The target is 4-hydroxy-4-methyl-2-oxoglutarate aldolase. Its site combines helical surfaces with neighbouring loops, and the binder is a 70-residue helical minibinder.

Target sequence: MTVSTADLWDERGPELESIALNFGDFGAKDSFSGPARTVRCYQDNALAKSTLSQPSDGAVLIIDGGGSIATALMGDMIAELAVSNGWAGVVINGAVRDRVALSSMGLGIKALASNPRKSAKTGEGELDVTLEIGGATIRPGAMVFADPDGVVVEK

Starting binder: NKAKSRNIKLFLRYMAKIKKEEPEEYENYKESVAKLKAILAKLDKGEELTEEDKAEVEYADIVLLFSDED

Every structure and binding outcome here is computed, not measured. Each variant is built on the working design, the best so far, and compared with it.

## Variant 1

Binder leucine 65 to glycine, in helix 3. The leucine rests against target Ser50, and its backbone hydrogen-bonds to target Lys49. After this replacement, the binder shows a large predicted loss in affinity. No reliable pose emerges, perhaps because glycine both removes packing and loosens the helix.

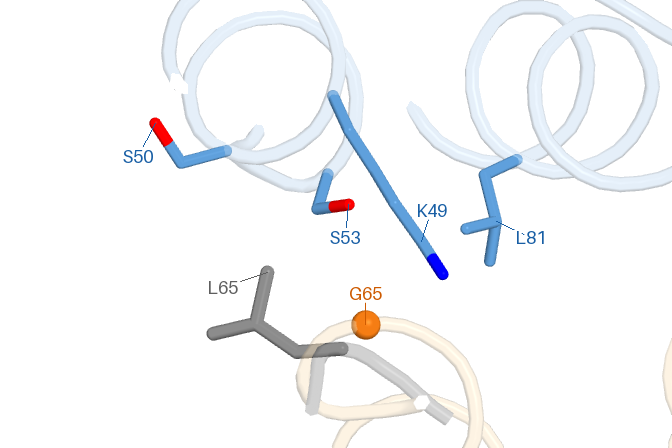
Leucine 65 to glycine near target Lys49 and Ser50, with the old side chain gray, the new residue orange and target residues blue. Throughout, dashed lines are the polar contacts of just the one model drawn; the text follows the consensus of the predictions, so the two can differ.

## Variant 2

Alanine 3 to lysine, asparagine 7 to alanine and glutamate 69 to aspartate. The first two, in helix 1, contact target Ser84, while Glu69, in the binder's tail, meets target Lys49 and Met77. With these replacements, the binder likely ranks below the working design. Lys3 hydrogen-bonds to target Asn85, Ala7 loses contact and Asp69 keeps the same partners. No single cause can be separated out.

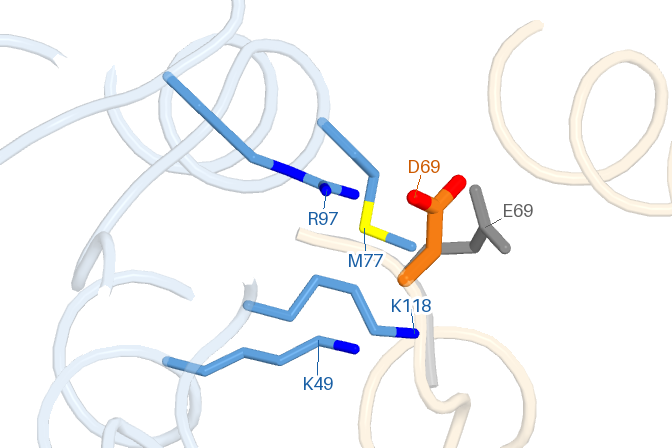
Glutamate 69 to aspartate near target Lys49, Met77 and Arg97.

## Variant 3

Serine 67 to aspartate. This tail serine hydrogen-bonds to target Lys49 through backbone and side chain. The aspartate form is predicted to perform far worse and has no dependable pose. Despite the lysine's positive charge, the spot may need a small, neutral hydroxyl.

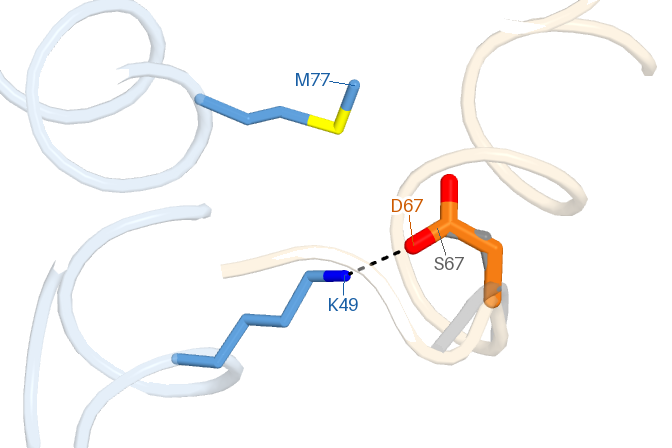
Serine 67 to aspartate near target Lys49 and Met77.

## Variant 4

Arginine 6 to valine, in helix 1. The arginine forms a salt bridge with target Glu80 and both touches and hydrogen-bonds to Ser84. The computed outcome is positive for binding, and Val6 is carried forward. Valine keeps only the Ser84 packing, while binder Leu10 gains target Met77. A compact side chain may let the helix settle better, outweighing the lost polar bonds.

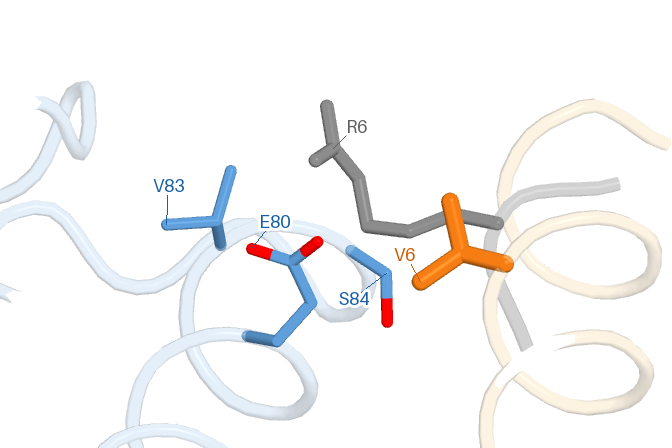
Arginine 6 to valine near target Glu80 and Ser84.

## Variant 5

Glutamate 69 to tyrosine. The glutamate's backbone hydrogen-bonds to target Lys49. This replacement is predicted to be highly detrimental to binding. Tyrosine lies against target Lys49, Met77, Ile78 and Leu81, but binder Ser67 and Asp68 lose hydrogen bonds to the target's lysines. The ring probably gains its packing by displacing the tail.

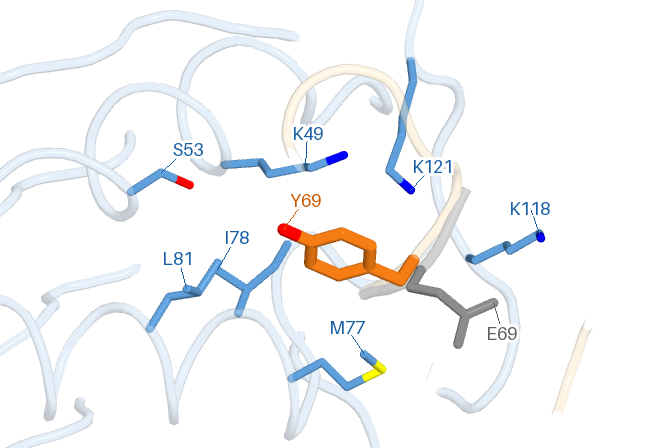
Glutamate 69 to tyrosine near target Lys49, Met77, Ile78 and Leu81.

## Variant 6

Aspartate 61 to leucine, at a helix 3 position without lasting target contact. Following this replacement, the modelled binder binds more strongly, and Leu61 is kept. It only grazes target Ser53 and Gln54, so contacts explain little, though a nonpolar group may sit more easily at this edge than a charge.

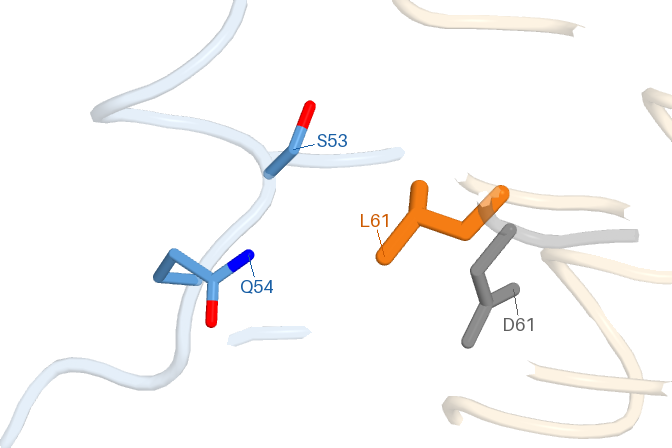
Aspartate 61 to leucine near target Ser53 and Gln54.

## Variant 7

Aspartate 70 to phenylalanine. This terminal residue hydrogen-bonds to target Asn45, pairs backbone to backbone with Gly75, Met77 and Ile78, touches Arg97 and forms a salt bridge with Lys121. After the replacement, predicted affinity falls sharply, and the binder cannot be placed reliably. A bulky ring presumably fits poorly in this polar, positively charged pocket.

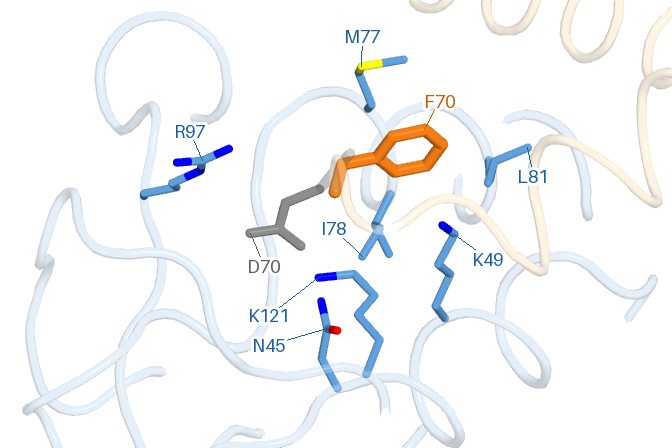
Aspartate 70 to phenylalanine near target Asn45, Arg97 and Lys121.

## Variant 8

Lysine 54 to glutamate, alanine 55 to lysine and leucine 65 to valine, all in helix 3. Only Leu65 steadily touches the target, at Lys49 and Ser50. The variant likely ranks alongside the working design and is not kept. Val65 holds target Ser50 and bonds to Lys49 through its backbone, so a smaller side chain seems sufficient. The other two remain out of contact.

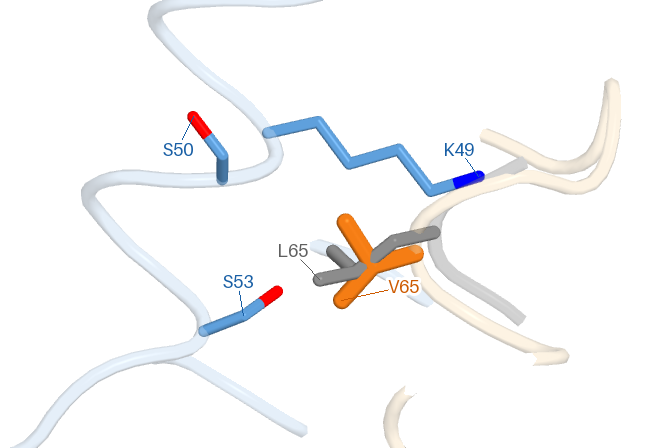
Leucine 65 to valine near target Lys49, Ser50 and Ser53.

## Variant 9

Leucine 65 to valine alone, where leucine leans on target Lys49 and Ser50. The valine form performs on a par in the prediction, so the working design stands. Valine makes the same contacts as in variant 8, suggesting that either branched side chain supplies what glycine lacks.

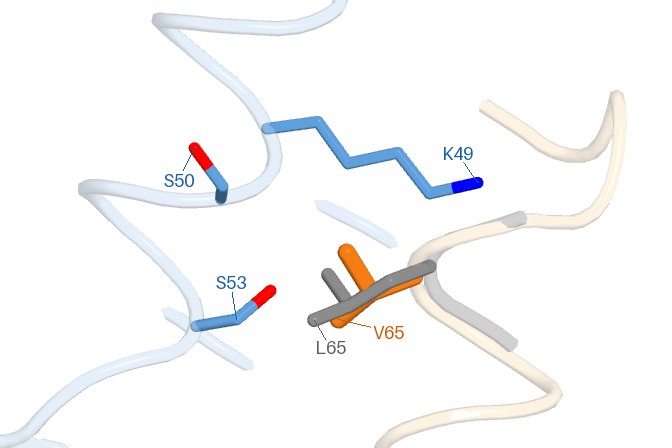
Leucine 65 to valine beside target Lys49 and Ser50.

## Variant 10

Leucine 10 to alanine, valine 63 to leucine and glutamate 69 to aspartate. Leu10, in helix 1, covers target Met77, Glu80 and Leu81. Val63 has no stable contact, and Glu69 meets target Lys49 and Met77. The computed outcome is strongly negative for binding. Ala10 loses its packing and binder Arg13 loses its salt bridge to target Asp76, while contacts at 63 and 69 are unchanged. Lost hydrophobic cover is a plausible cause, but it is not isolated.

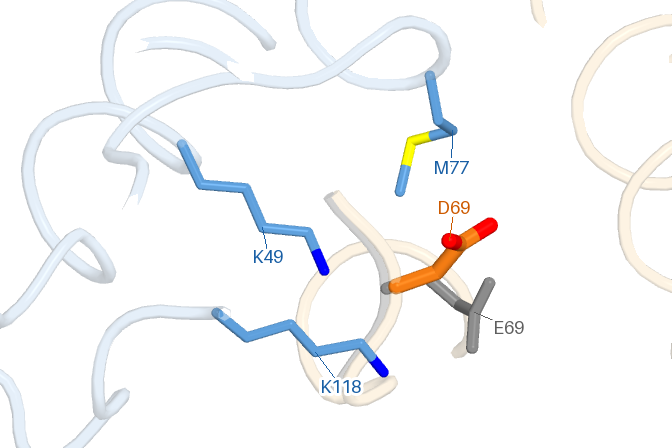
Glutamate 69 to aspartate near target Lys49, Met77 and Lys118.

## Variant 11

Isoleucine 18 to leucine, in helix 1 away from the target. The replacement is predicted to be neutral for binding and is not retained. Leucine also stays clear of the target, which probably explains the tie.

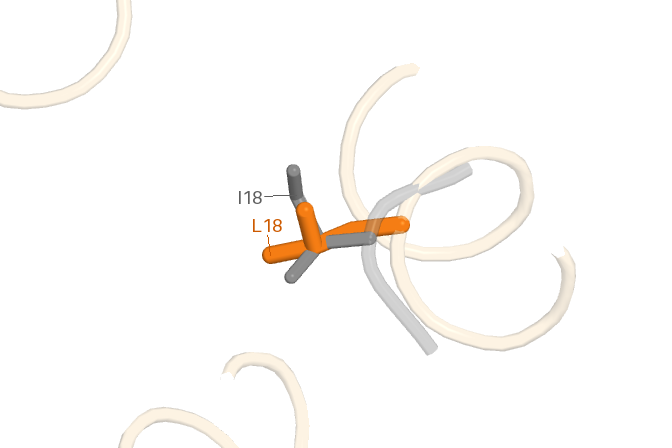
Isoleucine 18 to leucine, with no target residue near enough to draw.

## Variant 12

Alanine 55 to lysine, in helix 3 outside the interface. Following this replacement, the binder is expected to bind about as strongly as before, and alanine stays. The added charge finds no steady partner on the target.

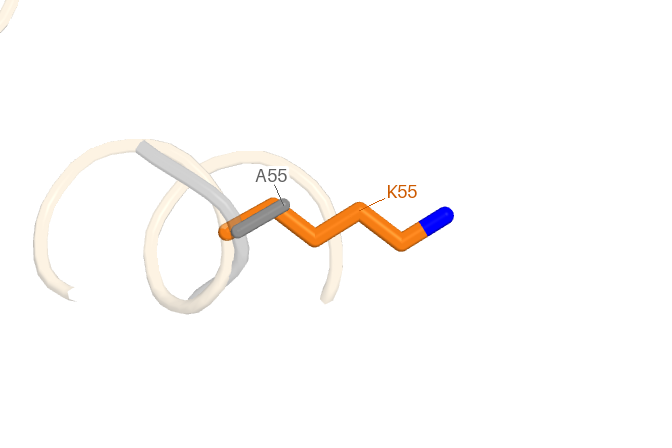
Alanine 55 to lysine, with no target residue in range.

## Variant 13

Valine 6 to arginine, arginine 13 to lysine and glutamate 69 to aspartate. Val6 touches target Ser84, Arg13 in helix 1 pairs with target Asp76 and Glu80, and Glu69 meets target Lys49 and Met77. After these replacements, predicted affinity drops steeply. Arg6 regains target Glu80, Lys13 keeps only Asp76, and Asp69 adds a salt bridge to target Arg97, while binder Asp68 loses its bridge to Lys121. Reversing variant 4 probably contributes, though the other replacements may too.

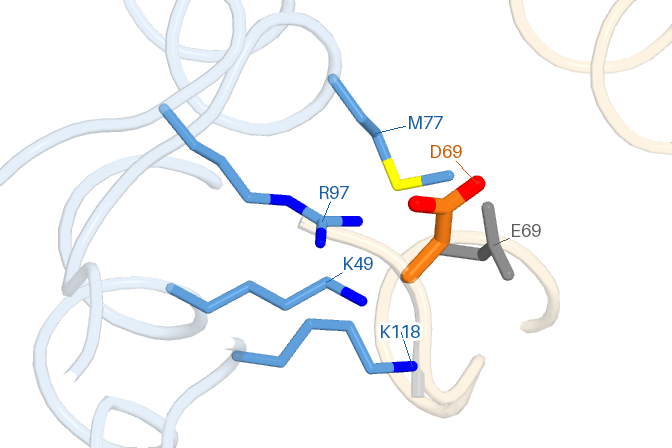
Glutamate 69 to aspartate near target Lys49, Arg97 and Lys118.

## Variant 14

Leucine 61 to methionine, where leucine brushes target Ser53 and Gln54. With methionine, the binder likely ranks below the working design. Met61 holds no lasting contact, and binder Ala3 leaves target Ser84. The flexible, unbranched chain may settle less well here.

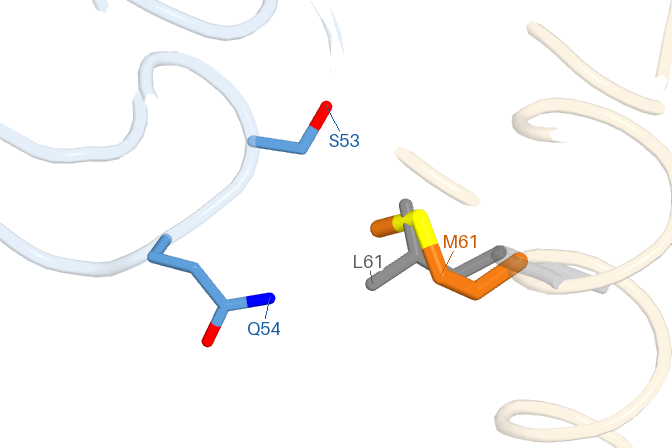
Leucine 61 to methionine near target Ser53 and Gln54.

## Variant 15

Asparagine 7 to isoleucine, leucine 43 to isoleucine and leucine 65 to valine. Asn7 grazes target Leu81, Leu43 in helix 2 is out of contact, and Leu65 rests on target Lys49 and Ser50. This form is predicted to perform better, and all three are carried forward. Ile7 still only grazes, Ile43 stays apart, Val65 bonds to target Lys49 through its backbone, and binder Leu61 now meets target Leu81. Valine alone is neutral, so the gain probably involves an isoleucine or the combination.

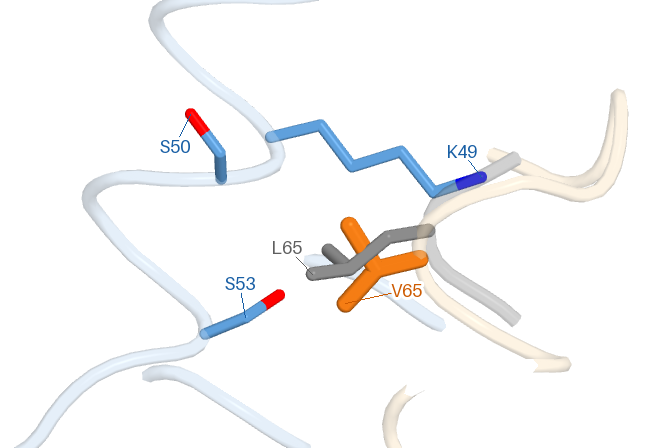
Leucine 65 to valine with target Lys49, Ser50 and Ser53.

## Variant 16

Valine 6 to leucine, aspartate 68 to glycine and aspartate 70 to glutamate. Val6 touches target Ser84, Asp68 forms salt bridges with target Lys118 and Lys121, and Asp70 fills the polar pocket. The computed outcome is strongly negative for binding. Leu6 shifts to target Glu80, Gly68 loses the salt bridges, and Glu70 loses the backbone bond to target Met77. A looser, less acidic tail could explain this, but the effects are entangled.

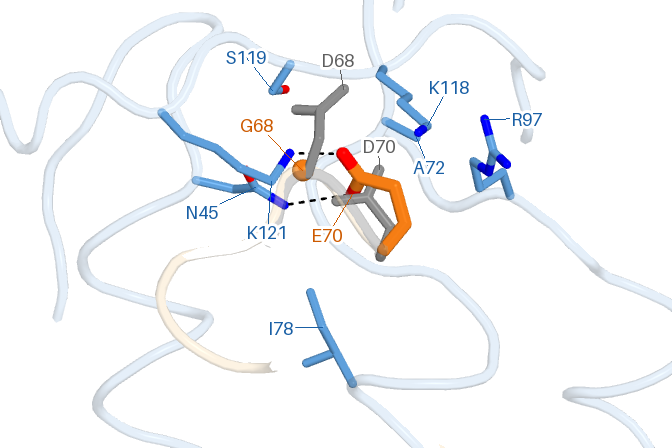
Aspartate 70 to glutamate and aspartate 68 to glycine near target Asn45, Arg97, Lys118 and Lys121.

## Variant 17

Leucine 61 to glutamine, where leucine now lies against target Leu81. The replacement is predicted to be detrimental to binding. Glutamine instead hydrogen-bonds to the backbone of target Ser53, apparently a poor trade for nonpolar packing.

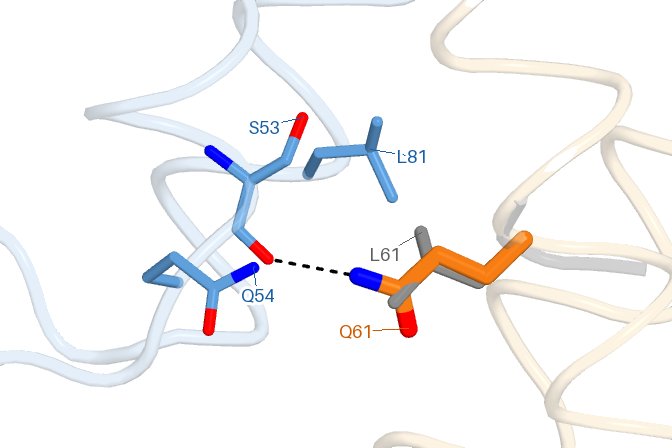
Leucine 61 to glutamine near target Ser53, Gln54 and Leu81.

## What the target favors

The best design is variant 15, predicted to bind far better than the start. It carries Val6, Ile7, Ile43, Leu61 and Val65.

Final binder: NKAKSVIIKLFLRYMAKIKKEEPEEYENYKESVAKLKAILAKIDKGEELTEEDKAEVEYALIVLVFSDED

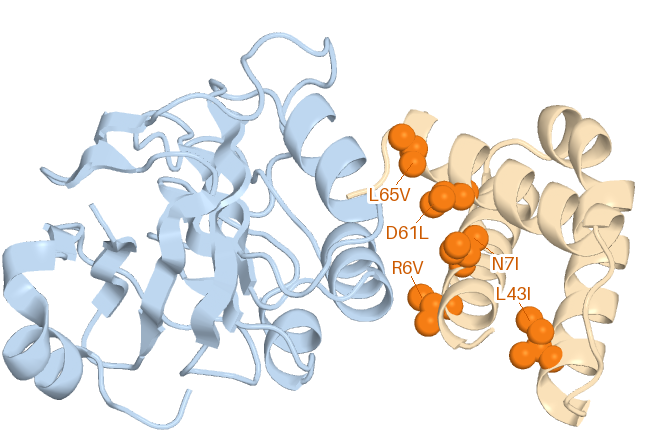
The final complex, with the target pale blue, the binder pale orange and side chains that differ from the start as orange spheres.

The predictions favor a compact, acidic binder tail: Ser67 bonded to target Lys49, Asp68 paired with target Lys118 and Lys121, and Asp70 in the pocket by target Asn45 and Arg97. Glutamate remains the safer choice at 69, since every variant with aspartate there fares worse, though always alongside other replacements.

On the binder's helices, they favor branched nonpolar side chains: Val6 against target Ser84, Leu61 against target Leu81, and valine or leucine at 65 against target Ser50. Leu10 over target Met77 and Leu81, and Arg13 paired with target Asp76, also carry the interface, although, like Asp68, neither is tested alone. Single replacements outside the interface, at 18 and 55, change little.

The predictions argue against glycine at 65, aspartate at 67, aromatic rings at 69 or 70, arginine at 6, and aspartate, methionine or glutamine at 61, even where those residues offer new contacts.